User: What surface of the target does this binder cover, and what are the sequences?

Model: It covers a largely helical face of YbaZ, an O(6)-alkylguanine repair protein from Thiothrix, where aromatic and aliphatic side chains lie beside positively charged ones. All structures and binding effects here are computed, not measured.

User: The target, possibly one domain of the protein, is: MAKLSKTARIYAVVQQIPVSCVATYGDIAKLAGLPRHARLVGYALHALPANSELPWYRVVNSQGQLSLGKLSPAGAAEQYERLTSEGVTFTSQGRVPLKHYRWQPHPLAWEAFILNL

The starting minibinder is: QTVVEIFIDIMENDDDFEEFVTALLKALRRLSPKDAKEAIRLYIEMGEIVDDDEEEEDFKRAAKKILKEVNKQ

This is the structural model for those sequences.
Amino acid sequence: MAKLSKTARIYAVVQQIPVSCVATYGDIAKLAGLPRHARLVGYALHALPANSELPWYRVVNSQGQLSLGKLSPAGAAEQYERLTSEGVTFTSQGRVPLKHYRWQPHPLAWEAFILNL
Amino acid sequence: QTVVEIFIDIMENDDDFEEFVTALLKALRRLSPKDAKEAIRLYIEMGEIVDDDEEEEDFKRAAKKILKEVNKQ
């Protein structure tokens, strides 16, 4: 049985981000077993179809910024609206405070999850 | 095949930075001038969008090589 592609692993990880939590591009890459592939996470999310139900909007940069939306102005507004509807409160500079919202899955539970992909 | 799909395809097959840069430069030479310019723009913008410390040194080296290649055209 062939292993999942790198992008399929990335999507599987993004699907697991809980409501009202965020993860950085680097977080997703590491959790997918792809260290130093944060940019691939960006390309994979950018490649999603417009009607994707994947919670791409829960991915932010290391400063808590909604930076993927910079490639699409409509995407920037949508990311903000979806996170706000989930109860995320932004700083006055428009950032997600990672101290409060960053997803931290338990290492052992996560290892079991990724092995069953 | 879009520019994003080219990047994903290259990264799916390469875990080595030097192999990635070689494959990217080869792909850029095969693109129309318009598509090559878009590829370079997207590469640079995505690095800034993602803003990841662990990749920053590799990103800077690749961006320098890519810009040097474009300026020869």

Take binder methionine 11 to glutamate, tyrosine 43 to phenylalanine and isoleucine 49 to valine. On the target, Met11 touches Lys6, Leu40 and Tyr43, the binder's Tyr43 touches Arg39, and Ile49 meets Tyr25, Ser67, Leu68 and Leu71. Is predicted binding worse or better?

Model: Neither; it is about unchanged, so the starting design stays. Val49 keeps the same partners, while Phe43 leaves target Arg39. Glu11 trades target Tyr43 for a salt bridge to Arg39 and a hydrogen bond to His37, so gains may offset losses.

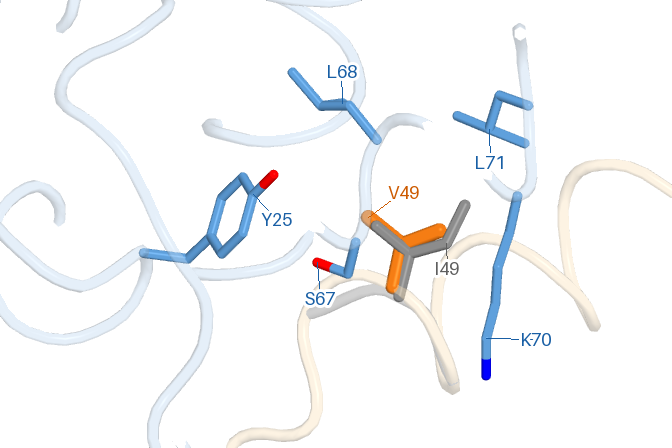
Isoleucine 49 to valine near target Tyr25 and Leu71, with the old side chain gray, the new orange and target residues blue. Throughout, dashed lines are the polar contacts of just the one model drawn; the description keeps to bonds found in a majority of the models.

User: Assess leucine 42 to tyrosine, methionine 46 to glutamine and isoleucine 49 to methionine, all in helix 3. Leu42 rests on target Tyr43 and Leu71, and Met46 on Arg39, Gly42 and Tyr43. Is affinity likely to be gained or lost?

Model: Lost, by prediction. Tyr42 hydrogen-bonds to target His46, but Gln46 leaves Arg39 and Gly42, and Met49 loses Tyr25 and the backbone bond to Ser67. Polar glutamine may suit this greasy patch poorly.

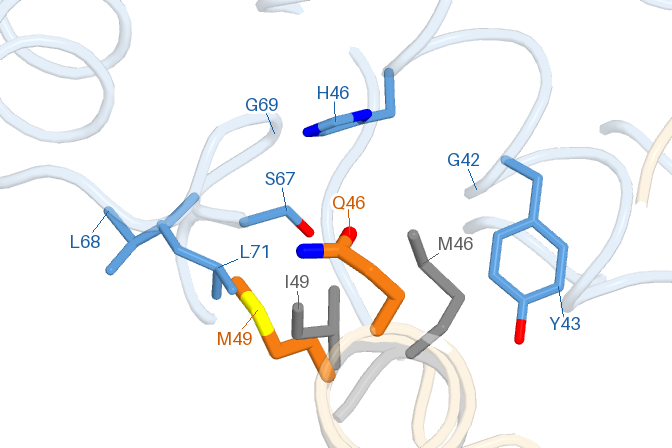
Isoleucine 49 to methionine and methionine 46 to glutamine near target Tyr43 and Leu71.

User: Binder Ile8 and Met11, in helix 1, both lean on target Tyr43. Which way does affinity move with isoleucine 8 to alanine, methionine 11 to alanine and tyrosine 43 to phenylalanine?

Model: Downward, in the predictions. Neither alanine reaches target Tyr43, and Phe43 only grazes it. The likely cost is a less covered aromatic ring.

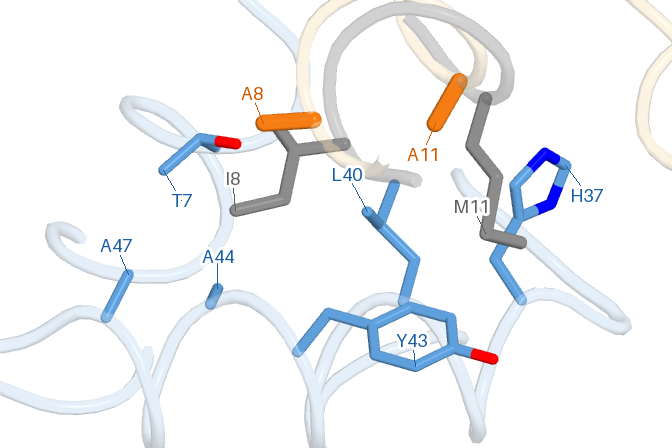
Methionine 11 and isoleucine 8 to alanine near target Leu40 and Tyr43.

User: Does binding rise after valine 4 to leucine, tyrosine 43 to lysine and glutamate 55 to tyrosine? Val4 touches target Tyr43 and His46. Glu55, in helix 4, hydrogen-bonds to the backbone of target His37, Ala38 and Arg39 and forms a salt bridge with Arg39.

Model: No, predicted binding falls sharply. Leu4 adds target Ala47, but Tyr55 touches only Arg36, and Lys43 brings positive charge near Arg39. A carboxylate suits the exposed backbone NH groups at the start of a helix, so losing it probably hurts, as may the repulsion.

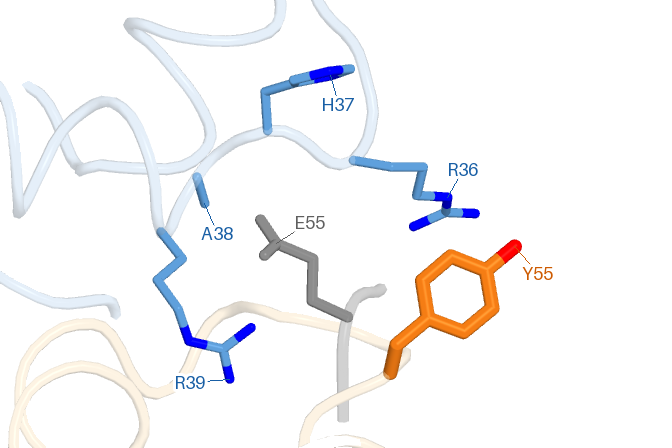
Glutamate 55 to tyrosine beside target Arg36 through Arg39.

User: Consider glutamate 12 to glutamine and aspartate 15 to leucine. Glu12 touches target Ser5 and hydrogen-bonds to Lys6 and Thr7, while Asp15 pairs with Lys6. Does this raise, lower or preserve binding?

Model: It roughly preserves predicted binding, and the best design so far stands. Gln12 still bonds to the backbone of target Lys6, and Leu15 has no lasting contact. These two charges appear dispensable.

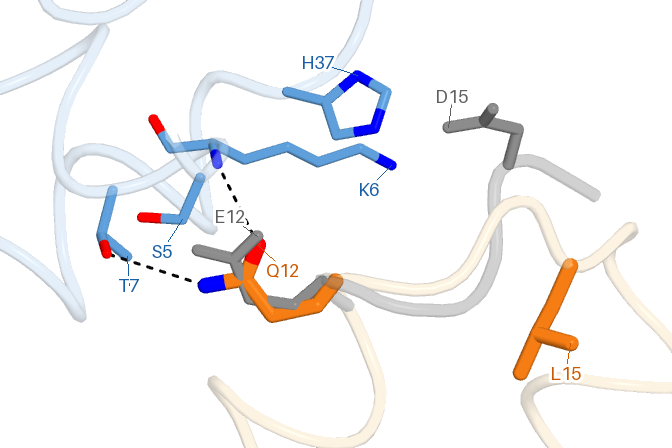
Glutamate 12 to glutamine and aspartate 15 to leucine near target Lys6 and Thr7.

User: What follows from methionine 11 to tyrosine, glutamate 12 to asparagine and glutamate 54 to methionine? Met11 lies on target Leu40 and Tyr43, and Glu54 pairs with Lys30.

Model: Decline, as modelled. Tyr11 keeps its partners and adds target His37, which binder Glu55 loses. Asn12 retains only a bond to the Lys6 backbone, and Met54 cannot form the salt bridge. Any of these could contribute.

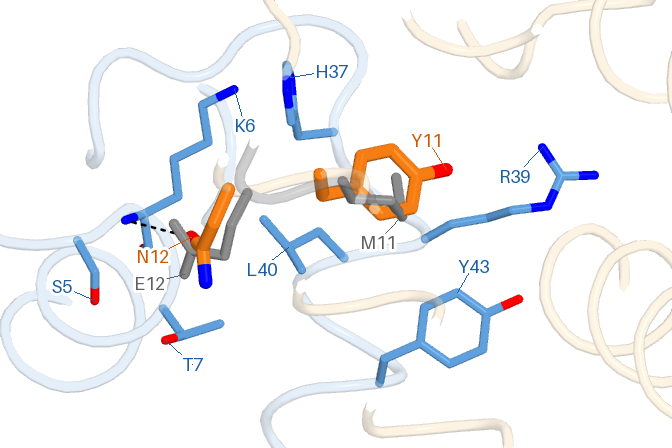
Methionine 11 to tyrosine and glutamate 12 to asparagine near target Lys6, His37 and Tyr43.

User: Is binding worse or better with valine 4 to tyrosine, methionine 46 to valine and valine 50 to tryptophan? Val50, in the loop after helix 3, sits against target Tyr25, Ala38 and Arg39.

Model: Much worse, by prediction. Tyr4 gains no partners, and Val46 leaves target Arg39 and Gly42. Trp50 spreads across Tyr25, Gly42, Tyr43, His46 and Leu71, while binder Leu42 loses Tyr43. The bulky ring may displace its neighbours, so broader contact need not mean better fit.

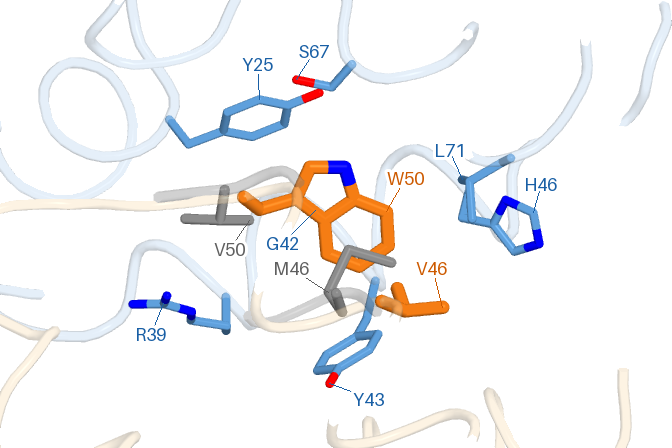
Valine 50 to tryptophan and methionine 46 to valine near target Tyr25, Gly42 and Tyr43.

User: Assess phenylalanine 7 to tyrosine, isoleucine 8 to leucine and lysine 65 to alanine. Phe7 and Ile8 contact target Tyr43, and Lys65 has no steady partner. Gain or loss?

Model: A predicted gain, making this mutant the best design so far. Tyr7 stays on target Tyr43, Leu8 touches both Tyr43 and Ala44, and Ala65 remains off the interface. Leucine may fit more snugly, though no replacement is tested alone.

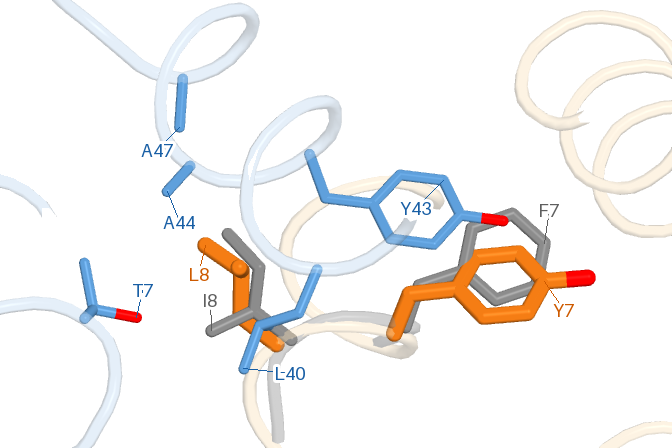
Isoleucine 8 to leucine and phenylalanine 7 to tyrosine near target Tyr43 and Ala44.

User: From that design, where does affinity go with leucine 8 to serine, tyrosine 43 to phenylalanine and phenylalanine 59 to leucine? Leu8 covers target Tyr43 and Ala44, and the other two lie against Arg39.

Model: Steeply downward, in the predictions. Ser8 and Leu59 scarcely reach the target, although Phe43 still meets Arg39. Both shrunken side chains probably leave gaps, with serine echoing the earlier alanine at position 8.

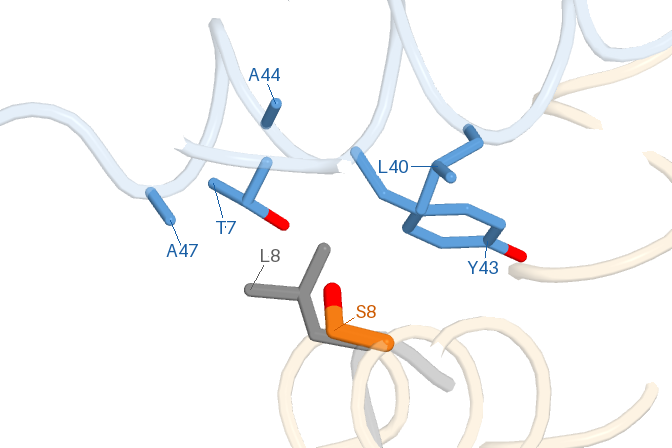
Leucine 8 to serine near target Leu40, Tyr43 and Ala44.

User: Does binding rise after glutamate 12 to tyrosine, glutamate 55 to tryptophan and phenylalanine 59 to glutamine? Glu12 holds target Ser5 and Lys6, Glu55 grips Arg36 through Arg39, and Phe59 rests on Arg39.

Model: No, it is predicted to fall a long way. Tyr12 keeps only target Ser5, Trp55 only Arg36, and Gln59 hardly touches Arg39. Again an aromatic ring at 55 seems unable to replace the carboxylate's hydrogen bonds and charge.

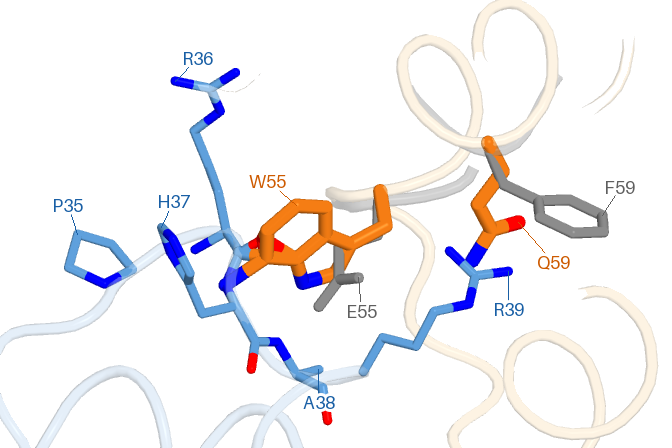
Glutamate 55 to tryptophan and phenylalanine 59 to glutamine near target Arg36 and Arg39.

User: Consider leucine 42 to phenylalanine, glycine 47 to asparagine and isoleucine 49 to methionine. Leu42 touches target Tyr43, Gly47 grazes Arg39, and Ile49 meets Ser67, Leu68, Lys70 and Leu71. Is binding raised, lowered or preserved?

Model: Greatly lowered, as computed. Yet Phe42 adds target His46 and Leu71, Asn47 hydrogen-bonds to Arg39, and Met49 swaps Lys70 for Tyr25. These contacts don't explain the drop, though crowding is possible.

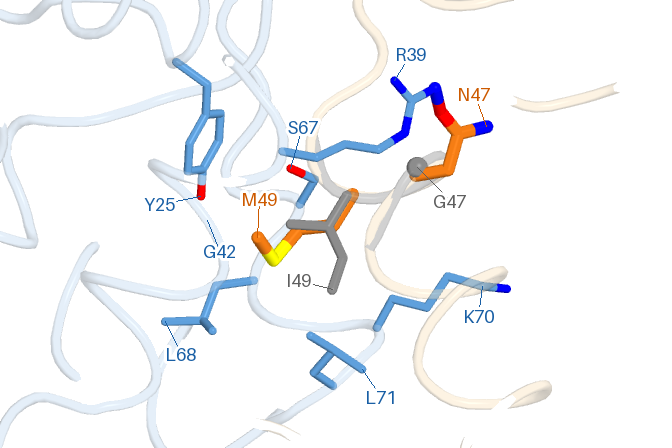
Isoleucine 49 to methionine and glycine 47 to asparagine near target Tyr25, Arg39 and Leu71.

User: What is the effect of aspartate 14 to glycine, isoleucine 49 to valine and aspartate 52 to tyrosine? The loop residues Asp14 and Asp52 contact target Lys6 and Ala38, respectively.

Model: None to speak of is predicted, so nothing carries forward. Gly14 nearly loses target Lys6, Tyr52 has no steady partner, and Val49 takes up Tyr25 in place of Lys70. Binder Asp15 now pairs with Lys6, perhaps compensating.

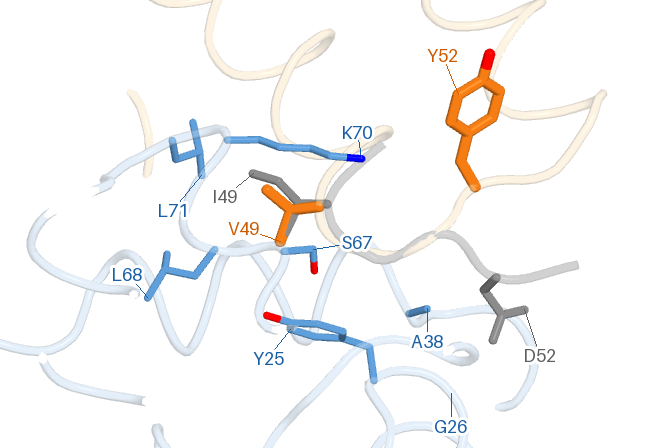
Isoleucine 49 to valine and aspartate 52 to tyrosine near target Tyr25, Ala38 and Leu71.

User: Is binding worse or better with aspartate 51 to tyrosine and aspartate 52 to glutamate? The Asp51 backbone bonds to target Ser62, and Asp52 touches Ala38.

Model: Worse, by prediction. Glu52 reaches the backbone of target Gly26, but Tyr51 barely meets Ser62. Binder Glu55 also loses its bonds to Arg39, suggesting that the altered loop unsettles its neighbour.

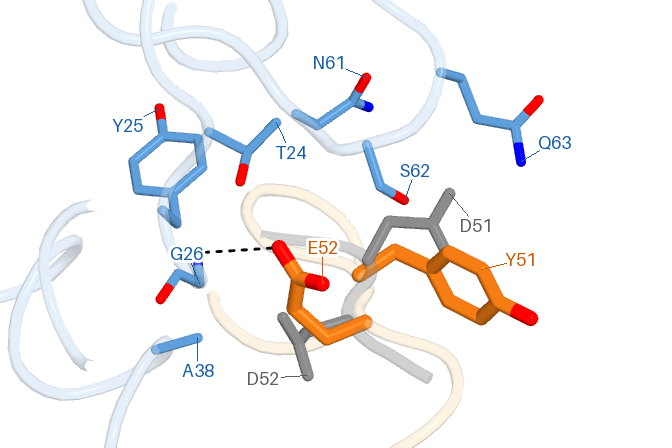
Aspartate 52 to glutamate and aspartate 51 to tyrosine near target Gly26, Ala38 and Ser62.

User: Assess valine 21 to isoleucine with isoleucine 49 to valine. Val21, in helix 2, has no steady target contact, while Ile49 lies by target Ser67 and Leu71. Gain or loss?

Model: A predicted gain, and this becomes the best design so far. Val49 again picks up target Tyr25, and binder Met46 adds His46 and Leu71. Ile21 stays off the interface but might improve the binder's own packing. Both earlier Val49 mutants are neutral, so valine alone cannot take the credit.

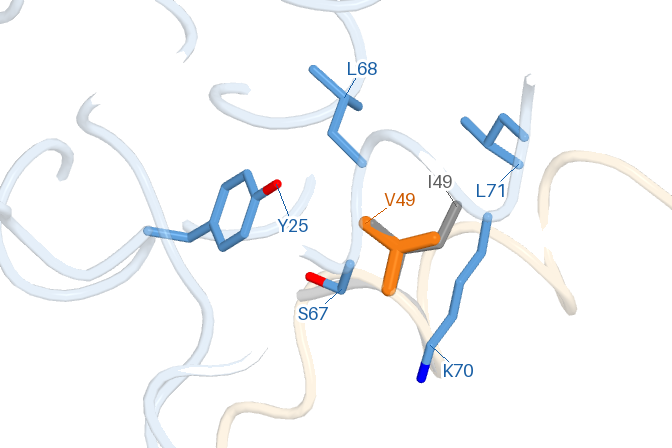
Isoleucine 49 to valine near target Tyr25, Ser67 and Leu71.

User: Building on that, where does affinity move with valine 4 to proline, tyrosine 7 to phenylalanine and leucine 8 to valine? All three touch target Tyr43, with Val4 also on His46 and Ala47, and Leu8 on Ala44.

Model: Far downward, as modelled. Phe7 holds target Tyr43, but Pro4 leaves it, and Val8 swaps Ala44 for Thr7. This fits the other mutants with a shorter side chain at 8.

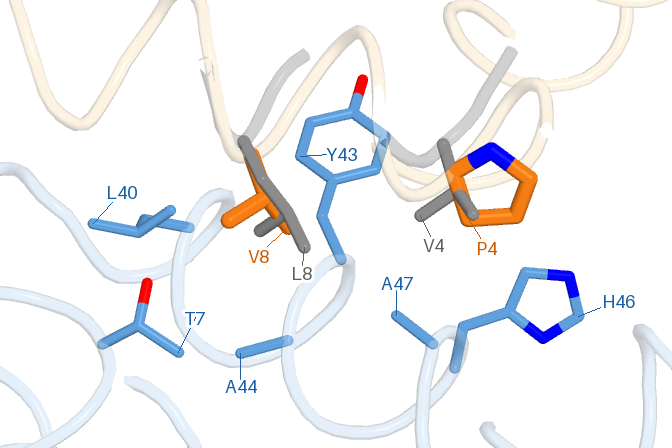
Leucine 8 to valine and valine 4 to proline near target Tyr43, Ala44 and His46.

User: Does binding rise after valine 4 to proline with methionine 11 to serine? Val4 and Met11 both touch target Tyr43.

Model: No, predicted binding drops heavily. Both positions lose target Tyr43, though Ser11 keeps Lys6 and Leu40. Like alanine, serine probably gives up packing without the compensating salt bridge that glutamate makes.

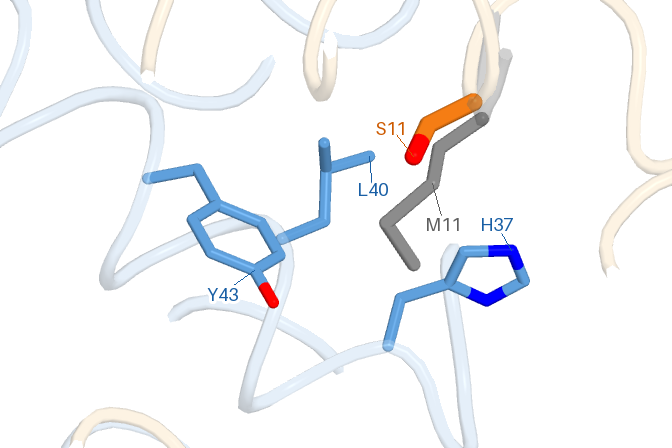
Methionine 11 to serine near target Leu40 and Tyr43.

User: Consider valine 4 to proline, phenylalanine 17 to asparagine and glutamate 48 to aspartate. Of these, only Val4 steadily contacts the target. Is binding raised, lowered or preserved?

Model: Raised, by prediction, giving a new best design so far. Pro4 keeps target His46 and Ala47, and Asn17 brushes Arg39. Asp48 forms a salt bridge with Lys70 and a backbone hydrogen bond to Asn61, a plausible source of the gain. Proline is evidently tolerable here, which points to positions 8 and 11 in the preceding losses.

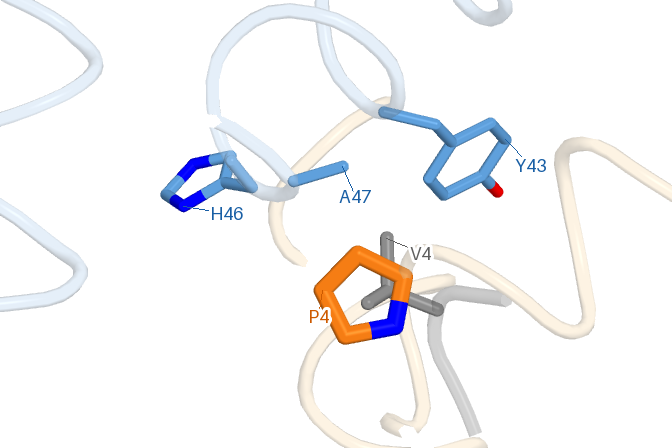
Valine 4 to proline near target Tyr43, His46 and Ala47.

User: What follows from aspartate 15 to tyrosine, valine 49 to proline and aspartate 52 to arginine? Asp15 pairs with target Lys6, Val49 now sits on Tyr25, Ala38 and Arg39, and Asp52 touches Arg36.

Model: Decline, and a large one is predicted. The mutant has no reliable placement on the target, so its contacts are unknown. Proline may distort the end of helix 3, and Arg52 may repel the target's arginines.

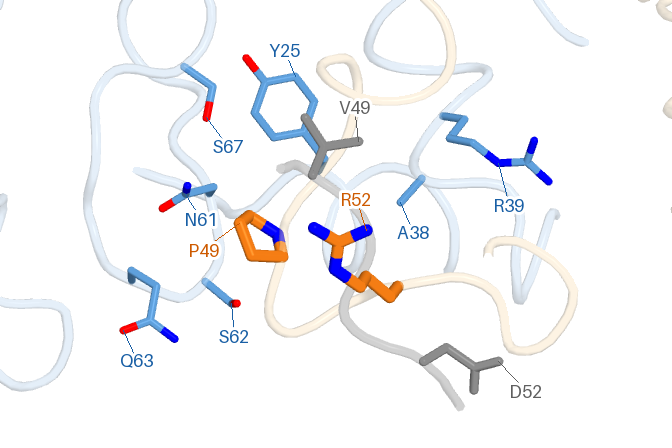
Valine 49 to proline and aspartate 52 to arginine, overlaid on the earlier design's pose near target Tyr25, Ala38 and Arg39.

User: Which design comes out best overall?

Model: The one carrying Pro4, Tyr7, Leu8, Asn17, Ile21, Asp48, Val49 and Ala65. It is predicted to bind far better than the start, with a confidently modelled interface.

Its sequence is: QTVPEIYLDIMENDDDNEEFITALLKALRRLSPKDAKEAIRLYIEMGDVVDDDEEEEDFKRAAKAILKEVNKQ

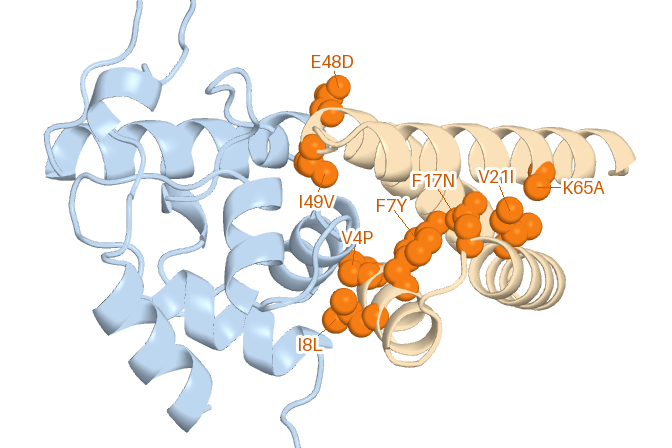
The final complex, with the target pale blue, the binder pale orange and side chains that differ from the start as orange spheres.

User: What does this target want from a binder?

Model: The predictions favor hydrophobic cover around target Tyr43, supplied by an aromatic ring at binder position 7, leucine at 8 and 42, and methionine at 11 and 46. They also favor compact valines at 49 and 50, near target Arg39. The target's positive patches suit acids, above all Glu55, which bonds to the Ala38 and Arg39 backbone and pairs with Arg39, and probably Asp48, facing Lys70. Binder Phe59 adds packing against Arg39.

Since the replacements come in groups, individual roles remain inferences. Still, the predictions argue against shortening 8 or 11, putting aromatics at 55, adding bulk at 42 or 50, placing methionine or proline at 49, and bringing positive charge near target Arg36 and Arg39.